Mutating a minibinder against a GCN5 N-acetyltransferase

Target, the N-acetyltransferase GCN5 from Liquorilactobacillus: MKILIDSVNEWNLKTVMQIEQSSFSTQEAAAPTAMKERQQQLGDTFLGAFAANRLVGFIVGPAISNRYLNDDLFQHVVPNPTATVAPFQAVLSLAVASPYRGQKIGSQLLSALAERATIAGRQGITLTCLPSLISFYQKNGFHDEGIAASQHAGEVWHNLFLPLTD

Starting minibinder, 82 residues: SKAEKVIELIKEVFKEEYGYEAEKVLFIDETDDGDFMEFEAIVSKDGEEKTVSVWVFFDDKGNPDWLLWEDDENSDSIDLDL

The predicted pose of the binder on its target:
């Protein structure tokens, strides 16, 4: 089945929330209000994976000025500034619906975001992840840069970084 | 009011779909564009009580369309056939 990567629109919010809630613990998962704000403010970096016009995965995050995320980003976002102001592309959520996992859709979403970020002149993609996901991101070119300052959901996070400038 | 009608719908959904009695349902907020309303509910089943967050989403005509809820450990969503 062919997967098409395209922008997530307001009509996809239901499916986004279903995927989000099935993919993360209740402490990790974004509430509808936070996700709606991301859709409204980050349309250029809110990408979906579509199978036969059905949303099966998504990736979303703001461009930010710091190399690493702070916890406030999970609650509130603003429209993406220029790369001069915000050289780093953050990822707040990357999730694939359970029946579609193991088909490299997450890697396709990361690749599509990297392309968008490169065109925008961003220097790298930055995110935090749980230790269990470090190898997935490393296979996608990310470097583990150690334990993050984040205390989101009371868990230990690692900073992962993908350089976009060679 | 709109909130009171949606509260009664929430109580019905929890009872019919999950077997919970929703004793207290508090309206929290509604989005400016009317996309969804947020509630907090205290629900009980078999003498066990828990607090849940509830969001009720509306279609383009302003009718309740689907409901999302979560507690500390679980979440679910359900389409509203009205």
């Amino acid at each position: 089945m062919k997967i098409l990567i395209d922008s997530v629109n307001e009509w996809n919010l239901k499916t986004v929330m279903q995927i989000e809630q099935s993919s993360f613990s209740t402490q990790e998962a974004a509430a509808p209000t936070a996700m709606k704000e991301r859709q409204q403010q980050l349309g250029d970096t809110f990408l979906g994976a579509f199978a036969a016009n059905r949303l099966v995965g998504f990736i979303v995050g703001p461009a930010i000025s710091n190399r690493y995320l702070n916890d406030d980003l999970f609650q509130h976002v603003v429209p993406n500034p220029t790369a001069t102001v915000a050289p780093f592309q953050a990822v707040l959520s990357l999730a694939v619906a359970s029946p579609y996992r193991g088909q490299k859709i997450g890697s396709q979403l990361l690749s599509a975001l990297a392309e968008r970020a490169t065109i925008a002149g961003r220097q790298g993609i930055t995110l935090t992840c749980l230790p269990s996901l470090i190898s997935f991101y490393q296979k996608n070119g990310f470097h583990d840069e150690g334990i993050a300052a984040s205390q989101h959901a009371g868990e230990v996070w690692h900073n992962l970084f993908l350089p976009l400038t060679d | 009011s709109k909130a009171e009608k949606v509260i009664e719908l929430i109580k019905e959904v929890f009872k019919e779909e999950y077997g919970y009695e929703a004793e207290k349902v508090l309206f929290i907020d509604e989005t400016d564009d009317g996309d969804f309303m947020e509630f907090e509910a205290i629900v009980s089943k078999d003498g066990e009580e828990k607090t849940v967050s509830v969001w009720v989403f509306f279609d383009d005509k302003g009718n309740p369309d689907w409901l999302l809820w979560e507690d500390d450990e679980n979440s679910d969503s359900i389409d509203l056939d009205l």

The site on the target comprised a helical stretch from Glu10 to Gln21, a loop from Thr26 to Ala31, and the helical residues Pro32, Thr33 and Lys36. The binder met it with its strands and their connecting loops. Whether binding rose or fell was predicted, as were all the structures, and nothing was checked by experiment. Each trial mutated the baseline, meaning the best binder design up to that point.

Trial 1 put methionine in place of Glu70 and alanine in place of Asp71, on the fourth strand, and computed binding went up sharply. Glu70 had hydrogen-bonded to target Gln21, whereas Met70 lay against target Ala31. Position 71 lost its backbone hydrogen bond to target Thr26. Removing two charges and adding nonpolar contact may have suited this loop, though neither mutation was tested alone. This design became the baseline.

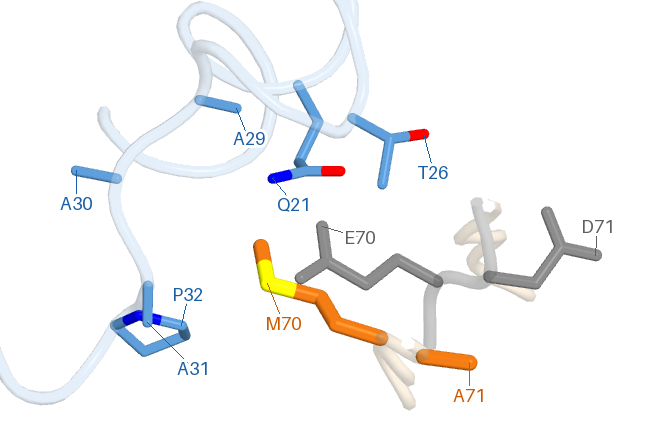
Methionine in place of Glu70 and alanine in place of Asp71, with old side chains gray, new ones orange, and target residues including Gln21, Thr26 and Ala31 blue. Only one of the repeated predictions is pictured each time, with dashes for its possible hydrogen bonds; the text follows the consensus of the predictions, so the two can differ.

In trial 2, lysine in place of Met70 and aspartate in place of loop residue Glu73 gave a predicted loss. The binder shifted, and Lys70 left target Ala31 to hydrogen-bond with the target backbone at Gln21 and Phe24. Asp73 found no lasting partner. The new polar bonds apparently did not make up for the disturbed fit.

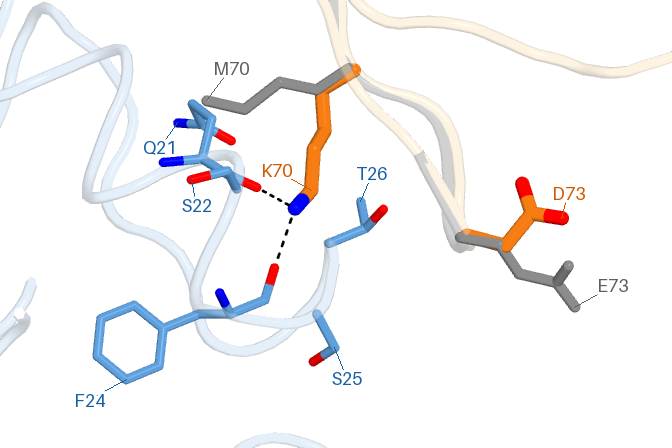
Lysine in place of Met70 and aspartate in place of Glu73 near target Gln21, Phe24 and Thr26, with the old binder overlaid on the new pose.

Trial 3, valine in place of Trp55 on the third strand, was expected to reduce affinity. The tryptophan had covered target Ala31 and Pro32 and hydrogen-bonded to Thr33. Valine kept only Pro32, and was probably too small for this surface.

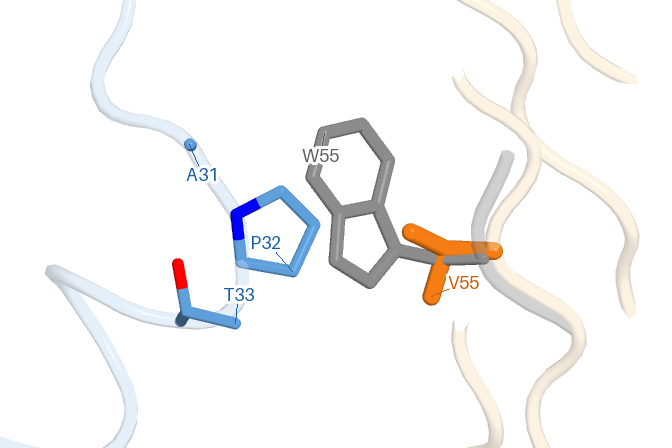
Valine in place of Trp55, beside target Ala31, Pro32 and Thr33.

With valine in place of Phe36 on the second strand, trial 4 was predicted to be severely damaging. The ring had touched target Leu13, Pro32 and Lys36, while valine only grazed Leu13. Bridging these residues seemed to require a large side chain.

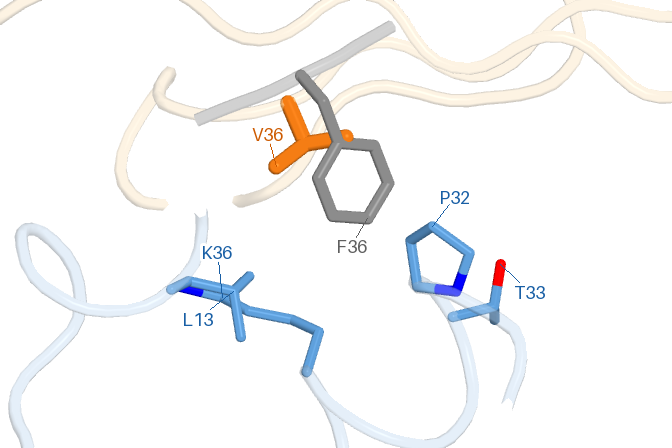
Valine in place of Phe36, near target Leu13, Pro32 and Lys36.

Trial 5 combined leucine in place of Phe36 with valine in place of Glu38, on the same strand, and computed binding fell steeply. The mutations removed both the ring and the carboxylate that had hydrogen-bonded to target Thr33. The binder could not be placed reliably, so its new contacts were unknown.

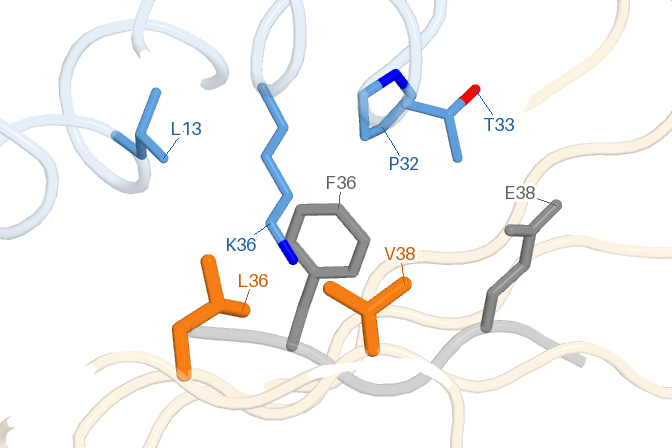
Leucine in place of Phe36 and valine in place of Glu38, with target Leu13, Pro32, Thr33 and Lys36.

The design in trial 6, with aspartate in place of Glu73 and glutamine in place of Asn74, was expected to be a weaker binder. Both loop positions merely brushed target Thr26 before and after, which explained little. Binder Phe36 lost touch with target Leu13 and Pro32, so the effect may have been indirect.

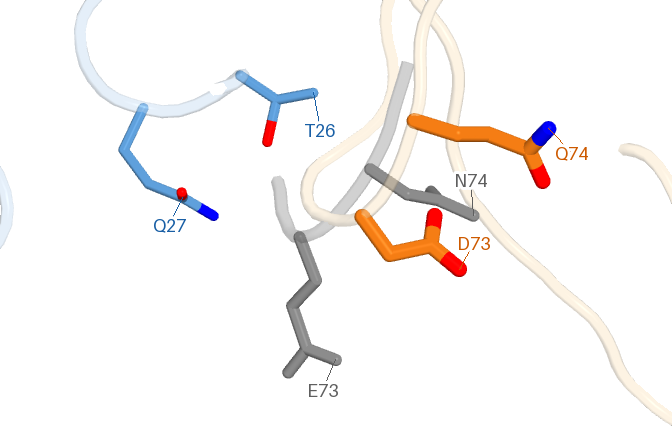
Aspartate in place of Glu73 and glutamine in place of Asn74, near target Thr26 and Gln27.

In trial 7, tyrosine in place of loop residue Asp35 was predicted to be damaging. The aspartate had touched target Leu13 and formed a salt bridge with Lys36. Tyrosine rested on target Trp11 and Leu13 and hydrogen-bonded to the backbone of Trp11 and Lys14. Its bulk may have unsettled its neighbours, since binder Phe36 lost target Leu13 and binder Phe57 lost target Met17.

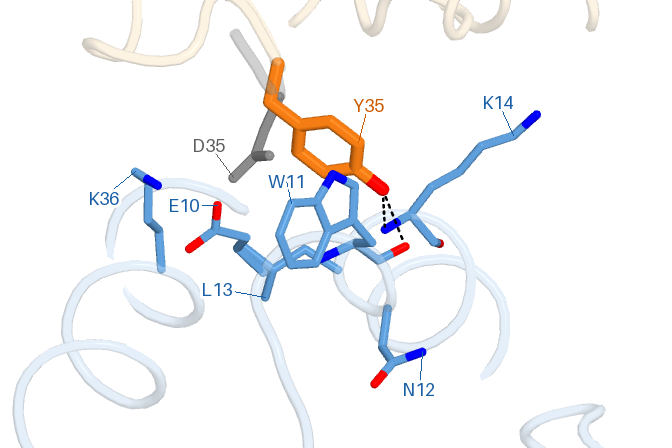
Tyrosine in place of Asp35, among target Trp11, Leu13, Lys14 and Lys36.

Trial 8 introduced arginine in place of Phe36 and tyrosine in place of Phe57, for a large predicted loss. Phe57, on the third strand, had contacted target Leu13, Lys14, Met17 and Pro32, sharing Leu13 and Pro32 with binder Phe36. A charge and a hydroxyl plausibly suited this greasy patch poorly, but no trustworthy model of the complex emerged to show it.

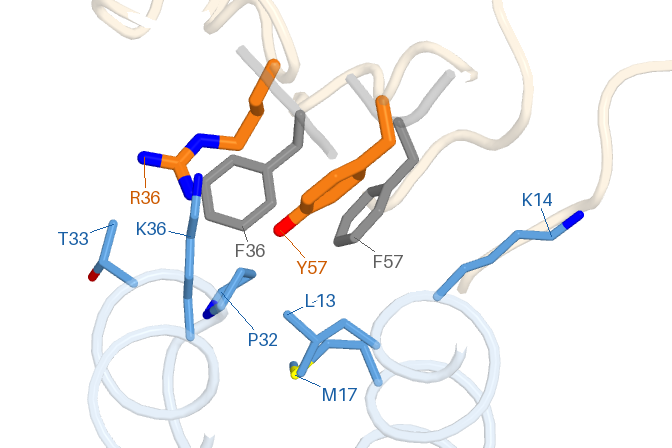
Arginine in place of Phe36 and tyrosine in place of Phe57, with target Leu13, Met17, Pro32 and Lys36.

Phenylalanine in place of Leu68, on the fourth strand, sent computed binding down in trial 9. The ring met target Gln21 and Pro32 just as leucine had, and binder Asp65 stopped resting against target Lys14. These contacts offered no clear explanation.

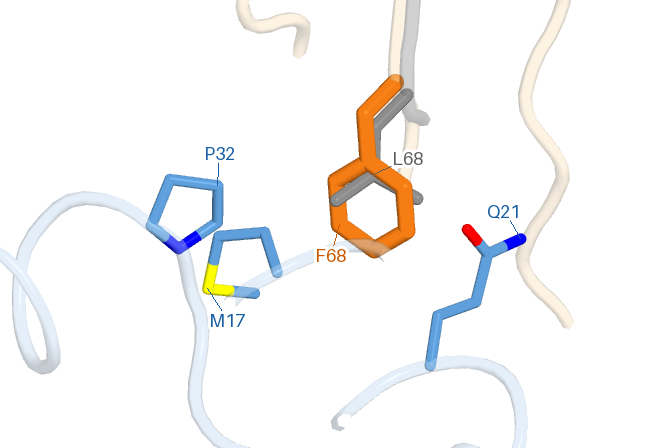
Phenylalanine in place of Leu68, beside target Met17, Gln21 and Pro32.

Trial 10, leucine in place of Phe57 with alanine in place of Glu73, was expected to reduce affinity greatly. Leu57 kept target Lys14 but no longer reached Leu13, Met17 or Pro32. Position 73 stayed at the fringe of the interface, making the missing ring the likelier cause, although it was not isolated.

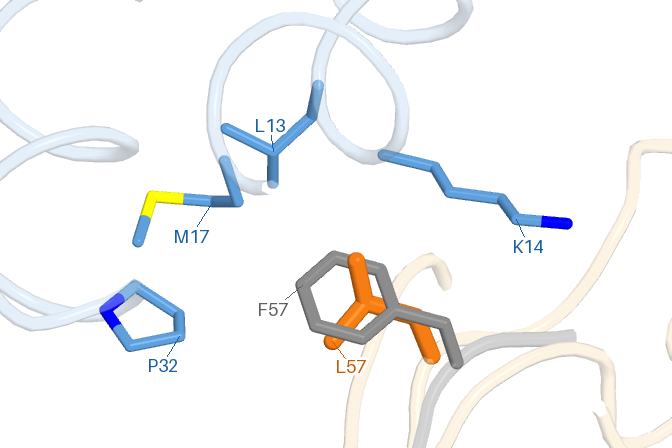
Leucine in place of Phe57, facing target Leu13, Lys14, Met17 and Pro32.

Trial 11 paired tyrosine in place of Trp55 with arginine in place of loop residue Asp60, for a predicted gain. Tyr55 held on to target Pro32 but gave up Ala31 and the hydrogen bond to Thr33. Asp60 had lacked a stable partner, whereas Arg60 lay against target Trp11, as arginine often does with aromatic rings. Both mutations entered the baseline.

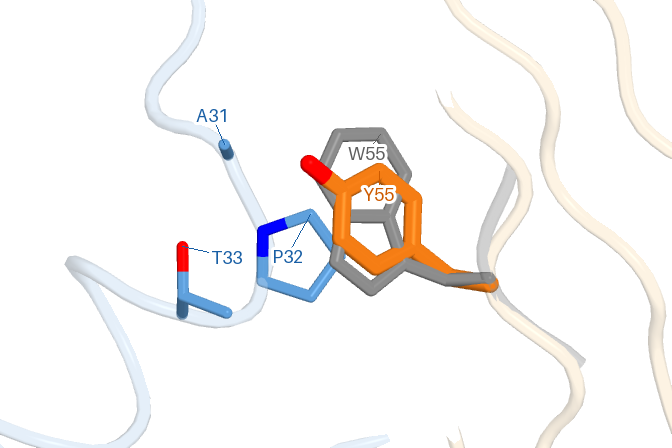
Tyrosine in place of Trp55, beside target Ala31, Pro32 and Thr33.

In trial 12, aspartate in place of Glu38 and glutamate in place of Leu68 were predicted to be very damaging. Position 38 hardly reached target Thr33 in either form. Glu68 still sat against target Gln21 and Pro32, where shielding its charge from water was probably costly. Binder Ser75 also moved its hydrogen bond from target Gln21 to Thr26.

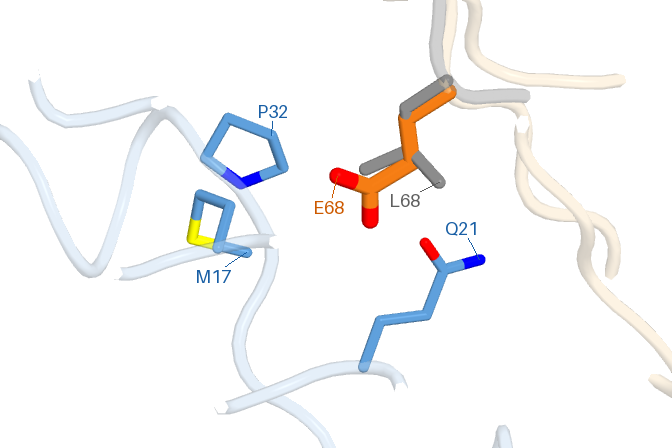
Glutamate in place of Leu68, near target Met17, Gln21 and Pro32.

Histidine in place of Trp66, on the fourth strand, was expected to make a weaker binder in trial 13. The smaller ring retained target Lys14 and Gln18 but lost Met17. Binder Leu68 picked up that methionine, apparently without replacing what the broad indole had supplied.

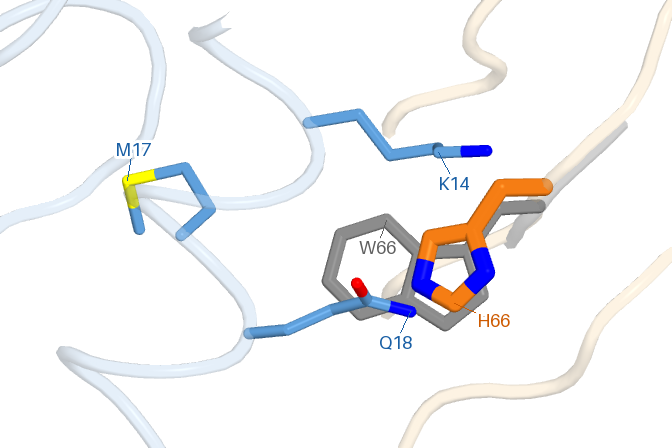
Histidine in place of Trp66, facing target Lys14, Met17 and Gln18.

Trial 14 put glutamate in place of Arg60, and computed binding went down. The contact with target Trp11 disappeared, leaving glutamate unpartnered like the original aspartate. This suggested that the arginine had contributed in trial 11.

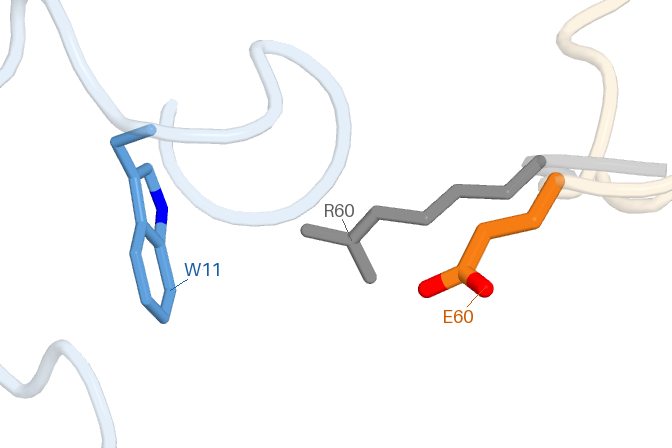
Glutamate in place of Arg60, with target Trp11.

In trial 15, tryptophan in place of Tyr55 and tyrosine in place of Asp65, on the fourth strand, brought a large predicted loss. Trp55 regained target Ala31. Tyr65 still touched target Lys14 but could not keep the salt bridge to it, and binder Phe57 came away from target Lys14 and Met17. Because an earlier baseline had carried Trp55, position 65 was the stronger suspect, though both could have contributed.

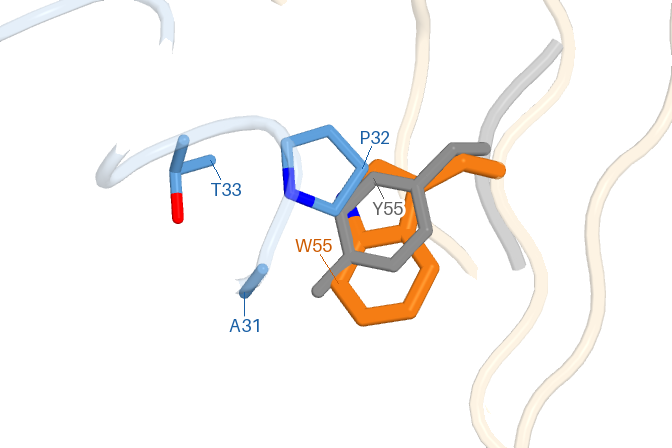
Tryptophan in place of Tyr55, beside target Ala31, Pro32 and Thr33.

Trial 16, isoleucine in place of both loop residue Thr31 and Leu68, was expected to give a much weaker binder. Ile68 kept target Gln21 but exchanged Pro32 for Met17. Ile31 only skimmed target Lys36, and binder Asp35 and Phe36 also lost their packing against that lysine. Either disturbance might have mattered.

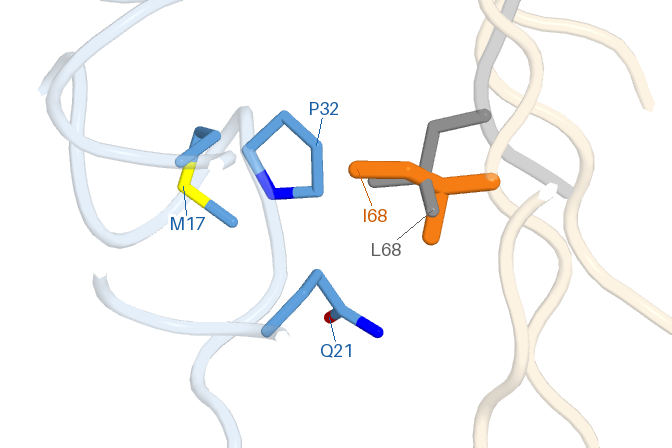
Isoleucine in place of Leu68, near target Met17, Gln21 and Pro32.

Aspartate in place of Thr31 was predicted to be damaging in trial 17. It added a salt bridge to the existing contact with target Lys36, but binder Asp35 no longer lay against that lysine, and binder Asp33 left target Glu10. Another carboxylate may have been too many for this acidic loop.

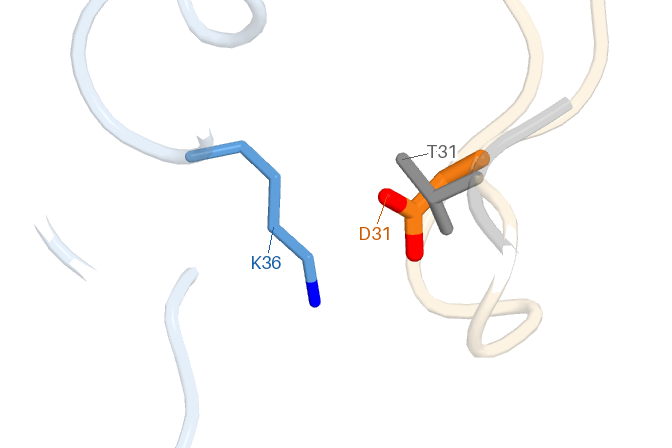
Aspartate in place of Thr31, beside target Lys36.

In trial 18, valine in place of Asp35 was expected to enhance affinity. The position traded its salt bridge with target Lys36 for contact with Glu10 and Trp11, and target Leu13 passed from binder Phe36 to Phe57. A compact nonpolar residue may have eased the crowding of charges, while binder Asp33 still paired with the lysine. The mutation was kept.

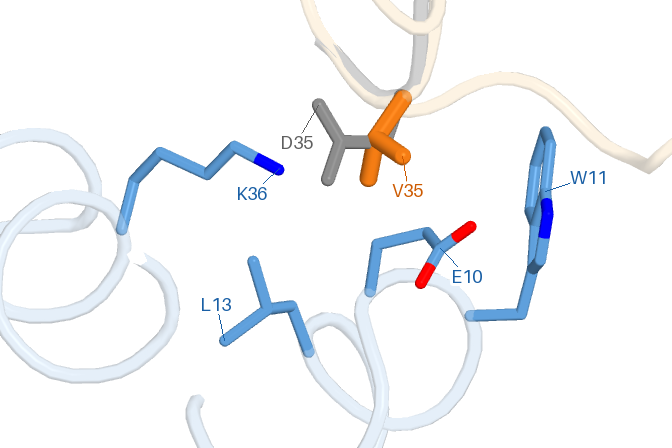
Valine in place of Asp35, among target Glu10, Trp11, Leu13 and Lys36.

The best design overall came from trial 18 and carried Val35, Tyr55, Arg60, Met70 and Ala71. Its interface was modelled with confidence, and it was expected to be a far stronger binder than the starting design.

Final sequence: SKAEKVIELIKEVFKEEYGYEAEKVLFIDETDDGVFMEFEAIVSKDGEEKTVSVYVFFDRKGNPDWLLWMADENSDSIDLDL

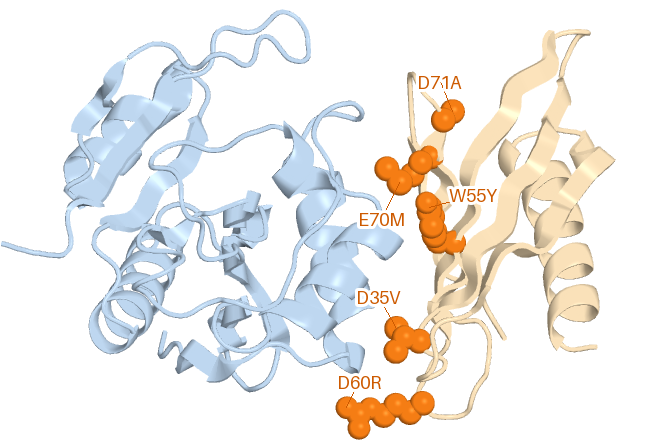
The whole final complex, with the target pale blue, the binder pale orange, and side chains that differ from the start as orange spheres.

The predictions favored an aromatic core over target Leu13, Met17 and Pro32, made of binder Phe36, Phe57, Trp66 and a ring at position 55. Beside it, leucine at 68 fared better than phenylalanine, and better than designs pairing glutamate or isoleucine there with a second mutation. At the rim, they favored a compact nonpolar residue at 35 and arginine at 60 against target Trp11, and methionine at 70, together with alanine at 71, by the target loop ending at Ala31. The best design also kept binder Thr31 and Asp33 at target Lys36, and binder Asp65 paired with target Lys14. The predictions argued against replacing core rings with small or aliphatic side chains, bringing charge into the core, and placing acids at binder positions 31 or 60. New hydrogen bonds or salt bridges were no guarantee of a predicted gain when nearby packing was lost.